# Designing a nanobody against ATP synthase subunit delta

Our target is ATP synthase subunit delta from Clostridiaceae, possibly a single domain of it.

Target sequence: MYEYLDRRYAQALYDVARQKDSVDKYIKDLEEIDEMIHSNPDIEGVVKHPEIPTKEKKKFFINILKGKVDEDLLTFILLLIEKDRILFLKEKIRELKKIDLENKNIKIATITVAKPITKRQRAELTEKLENKYNVKIILDEIVDESIIGGMVIRIGDSLMDGSIRKKMEEVKSALLKRLR

Starting nanobody, numbered sequentially along the chain: QVQLVESGGGLVQAGGSLRLSCAASGNLRNVKTMGWYRQTPGSQRELVATIDIDDGNFAGNTNYVDSVKGRFTISGDNAKNTVYLQMSSLKPEDTAVYYCNLRKKLKFIPKILNYWGQGTQVTVSS

Every structure and binding effect we discuss comes from prediction, not from laboratory measurement.

## 1. F108E/L113H

We evaluate F108E/L113H in the binder's CDR3, and the predicted effect on binding is strongly unfavorable. In our baseline, the starting design, F108 nestles among target D29, E32, I33, L65, K68 and V69, while L113 rests against target E35 and S39. The candidate cannot be placed reliably. Glutamate probably suits this greasy, acid-edged pocket poorly, though either replacement could be responsible.

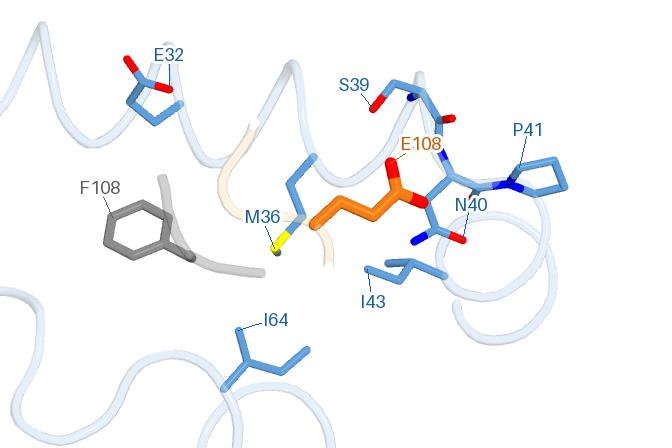
F108E laid onto the baseline pose, with the old side chain gray, the new one orange, and target residues including E32, M36 and I64 blue. In every panel, a dashed line is a polar contact in that particular model; the text follows the consensus of the predictions, so the two can differ.

## 2. L106Y/L113F

With L106Y/L113F, the modelled hold on the target loosens sharply. Binder L106 normally lies against target E35 and M36. Both CDR3 leucines become aromatic here, and no convincing pose emerges, so crowding is only a guess.

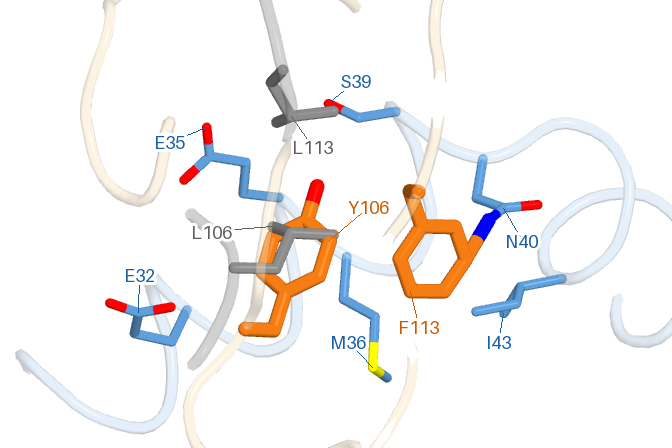
L106Y/L113F with target E32, E35, M36 and S39.

## 3. K104Y/F108L/L113H

Next comes K104Y/F108L/L113H, and the binder is predicted to bind far less readily. Tyrosine cannot reproduce the salt bridge from binder K104 to target E35, and the pocket ring and L113 go too. Without a dependable pose, we cannot divide the blame.

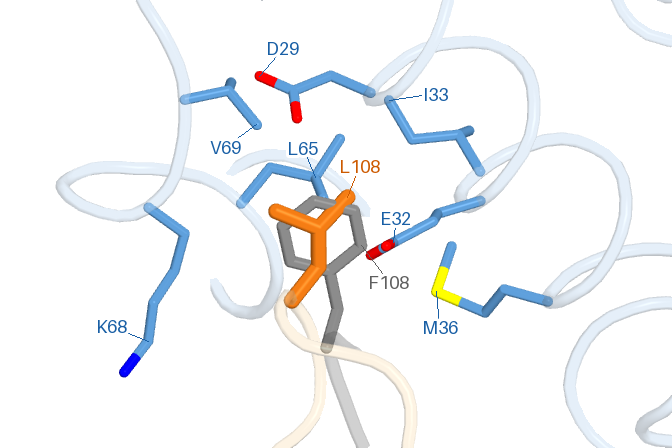
F108L with target D29, I33, L65 and V69.

## 4. L106I/F108L/I109V

For L106I/F108L/I109V, computed affinity falls far below the baseline. All three CDR3 positions stay hydrophobic, including 109, whose isoleucine sits against target M36. Yet the binding geometry becomes uncertain, suggesting that shape and reach matter as well as greasiness.

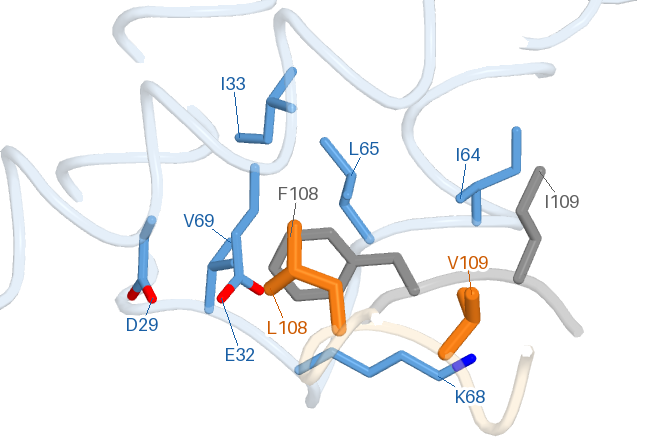
F108L/I109V with target I33, I64, L65 and V69.

## 5. F108V/L113F

We test F108V/L113F, and the predicted call is heavily unfavorable. Valine offers the pocket less bulk, while phenylalanine brings more to target E35 and S39. Either could disturb the fit, but we have no trustworthy pose to inspect.

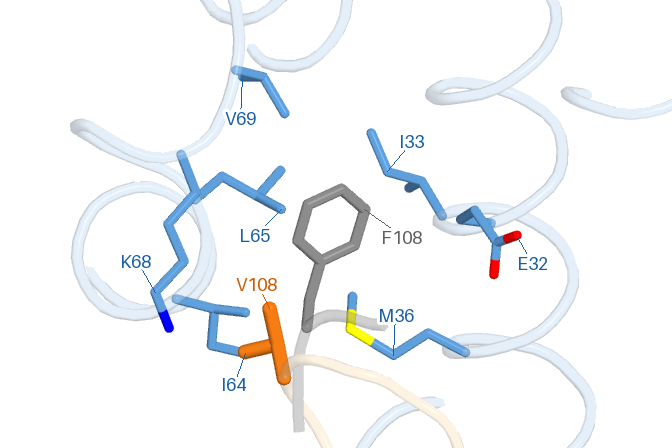
F108V laid onto the baseline pose, with target I33, L65 and V69.

## 6. N27S/L113A

With N27S/L113A, the predicted hold is essentially unchanged. In CDR1, serine loses N27's hydrogen bonds to target E32 and E35, and binder R29 gives up its packing on target K28 and its salt bridge to E31. A113 only grazes target S39. These contacts appear dispensable in this combination, but we keep the baseline.

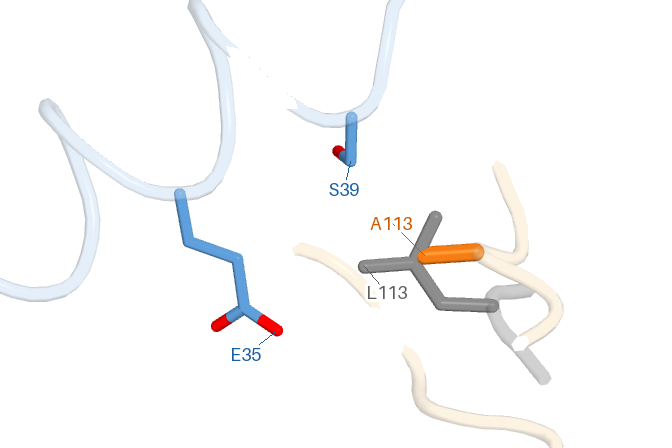
L113A with target E35 and S39.

## 7. K32I/L106Q

Now take K32I/L106Q: the binder is expected to bind more readily. Q106 keeps the leucine's packing on target M36 and adds hydrogen bonds to target E35 and to both the side chain and backbone of E32. An amide plausibly suits this partly polar surface. Binder position 32, in CDR1, makes no lasting contact either way, though an indirect contribution is possible. Both replacements enter the baseline.

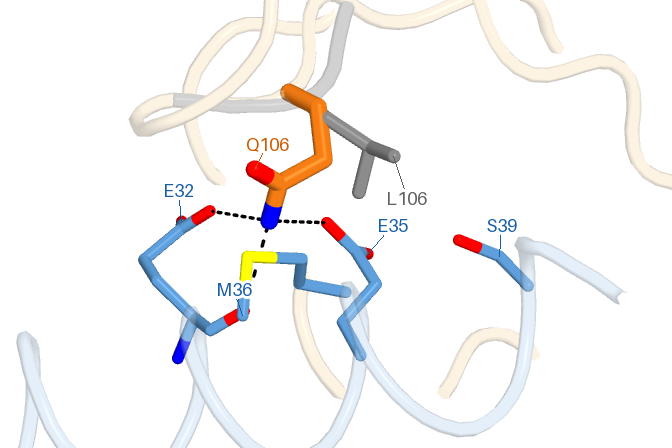
L106Q with target E32, E35, M36 and S39.

## 8. V31I/R103K/I112E

For V31I/R103K/I112E, computed affinity improves over the new baseline. None of these binder positions, 31 in CDR1 and the others in CDR3, touches the target consistently before or after. Elsewhere, binder Q106 trades its hydrogen bonds with target E32 and E35 for one with N40, and binder Y115 gains one to target S39. The loops may settle differently, but the contacts do not single out a cause. We carry all three forward.

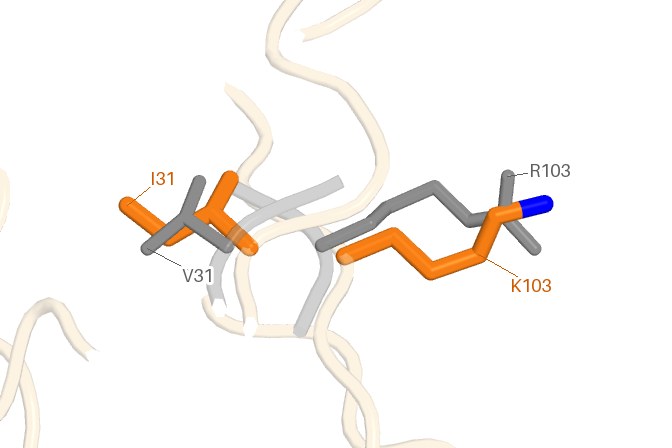
V31I/R103K, with no target residue close enough to be drawn.

## 9. N27I/R29T/F108L

We evaluate N27I/R29T/F108L, and the prediction is strongly unfavorable. I27 leans on target E31 instead of hydrogen bonding to E32 and E35. T29 exchanges arginine's salt bridges to target E31 and E32 for a hydrogen bond to E32. L108 stays in the pocket and reaches target M36, but loses D29 and V69. Weaker charge pairing and altered pocket filling could both contribute.

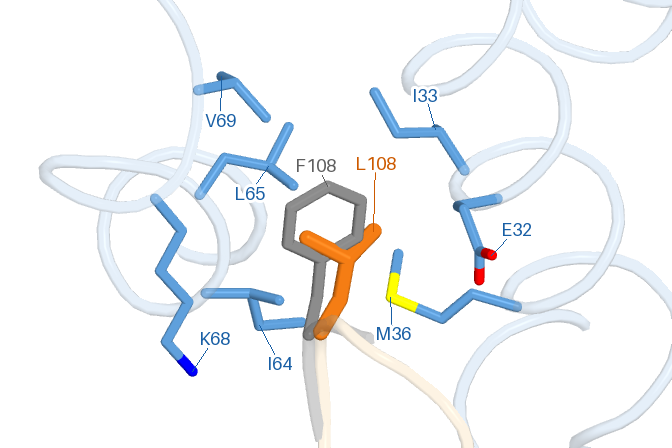
F108L with target I33, M36, L65 and V69.

## 10. I53V/K103I/Q106G

With I53V/K103I/Q106G, the modelled hold loosens. Binder positions 53, in CDR2, and 103 remain without stable target contacts, while glycine removes Q106's hydrogen bond to target N40. That loss, perhaps with a floppier CDR3, is a reasonable explanation, though the other replacements may matter.

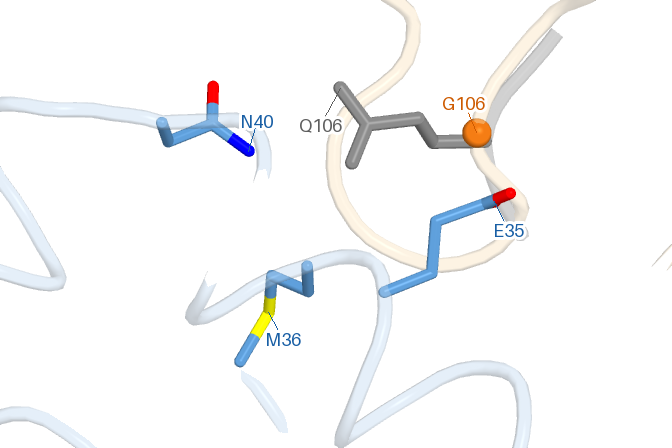
Q106G with target E35, M36 and N40.

## 11. N27Y/F108V

Given N27Y/F108V, the binder is predicted to bind much less readily. A bulky ring replaces the amide facing target E32 and E35, and a short branch replaces the pocket ring. No reliable pose results. As in candidate 5, valine may underfill the pocket, but again it has company.

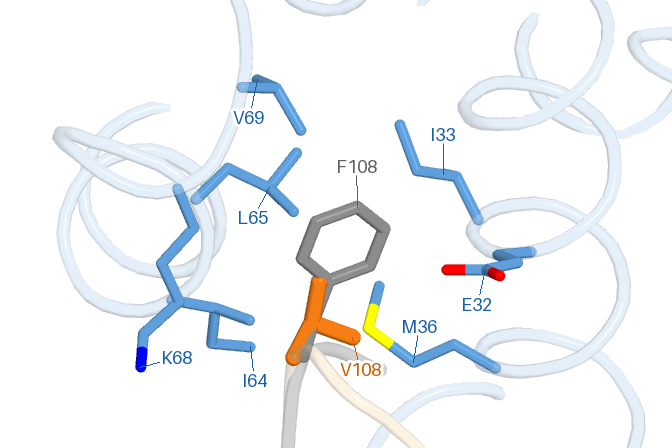
F108V with target I33, L65, K68 and V69.

## 12. N27L/R29Y/F108Y

For N27L/R29Y/F108Y, computed affinity declines relative to the baseline. Y108 keeps most of the pocket packing and hydrogen bonds to target D29. However, L27 only packs against target E31 and E35, and Y29 rests on target K28 without arginine's salt bridges. Binder Q106 and Y115 also lose their bonds to target N40 and S39, with Q106 returning to E32 and E35. This is a milder setback than with the other replacements at 108, perhaps because a six-membered ring remains.

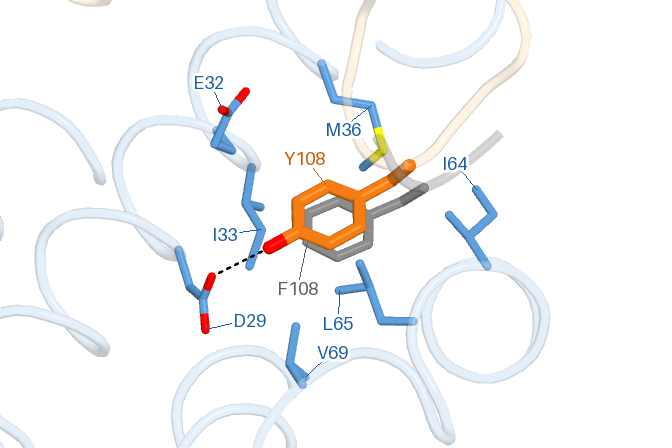
F108Y with target D29, I33, L65 and V69.

## 13. K107Q/F108H

We test K107Q/F108H, and the predicted verdict is sharply unfavorable. Glutamine removes the charge that pairs binder K107 with target D29, and histidine offers the pocket a smaller, more polar ring. The model finds no credible placement, leaving both explanations open.

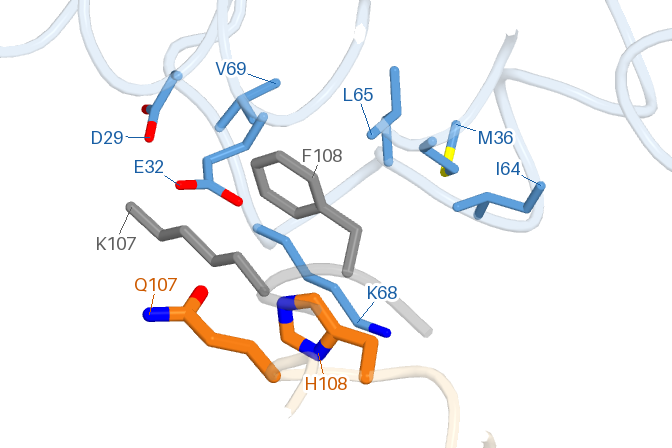
K107Q/F108H laid onto the baseline pose, with target D29, E32, L65 and V69.

## 14. N27D/K107Q/L113I

With N27D/K107Q/L113I, the predicted hold loosens greatly. D27 puts a negative charge close to target E35, where asparagine made a hydrogen bond. Q107 reduces the salt bridge with target D29 to a hydrogen bond, while I113 keeps the leucine's partners. We can infer that making the binder more negative here works against this acidic helix.

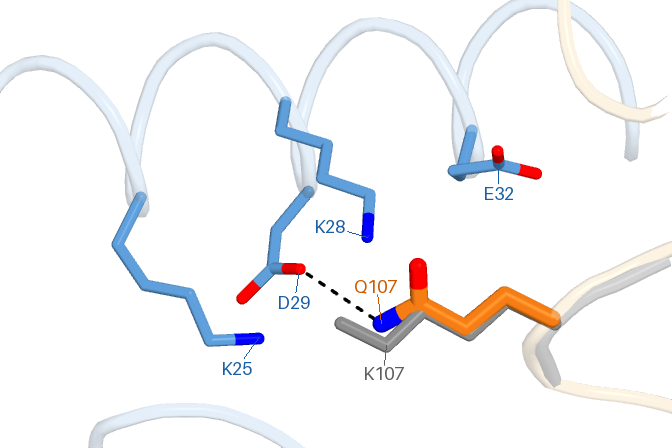
K107Q with target K25, K28, D29 and E32.

## 15. L113Q/Y115F

With L113Q/Y115F in CDR3, the binder is expected to bind far less readily. Q113 still packs on target E35 and S39 and adds a hydrogen bond to S39, and binder K111 gains one to target N40. F115 lies against target E35 but lacks the hydroxyl that bonded to E35 and S39. Since position 113 tolerated alanine in candidate 6, that hydroxyl is our leading suspect, although glutamine could also hurt.

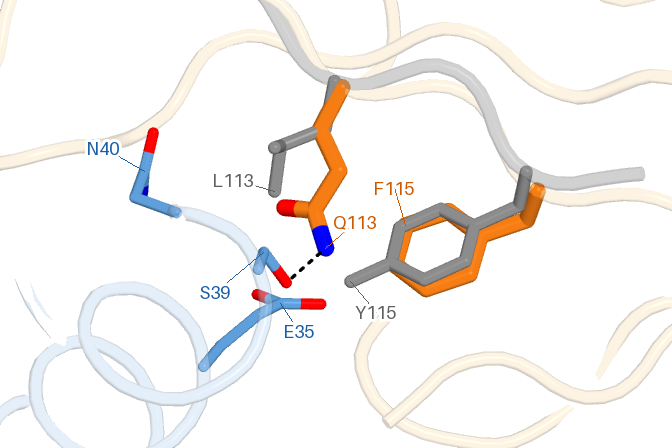
L113Q/Y115F with target E35, S39 and N40.

## What this target wants

Our best design is candidate 8, carrying V31I/K32I/R103K/L106Q/I112E. It is predicted to bind far better than the start, with moderate confidence in its interface.

Final sequence: QVQLVESGGGLVQAGGSLRLSCAASGNLRNIITMGWYRQTPGSQRELVATIDIDDGNFAGNTNYVDSVKGRFTISGDNAKNTVYLQMSSLKPEDTAVYYCNLKKKQKFIPKELNYWGQGTQVTVSS

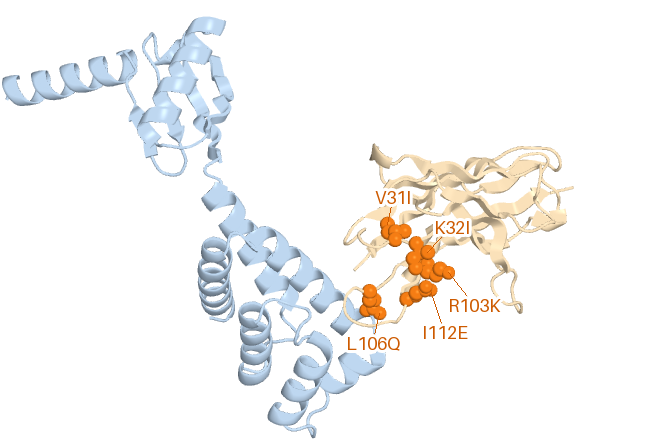
The final complex, with the target pale blue, the binder pale orange, and side chains that differ from the start as orange spheres.

Replacements always came in groups, so our lessons about single positions are inferences. The predictions favor phenylalanine at binder 108, filling the pocket of target I33, L65, K68 and V69, with hydrophobic I109 against target M36. Around that core, they favor positive charges facing the acidic helix: binder R29 toward target E31 and E32, K104 toward E35, and K107 toward D29.

They also favor hydrogen bonding from binder Q106 to target N40, and from Y115 to target E35 and S39. Binder N27 and L113 look less essential, since serine and alanine were tolerated together. The predictions argue against smaller or charged side chains at 108, aromatic rings at 113, an acid at 27, and removing the positive charges or the hydroxyl at 115.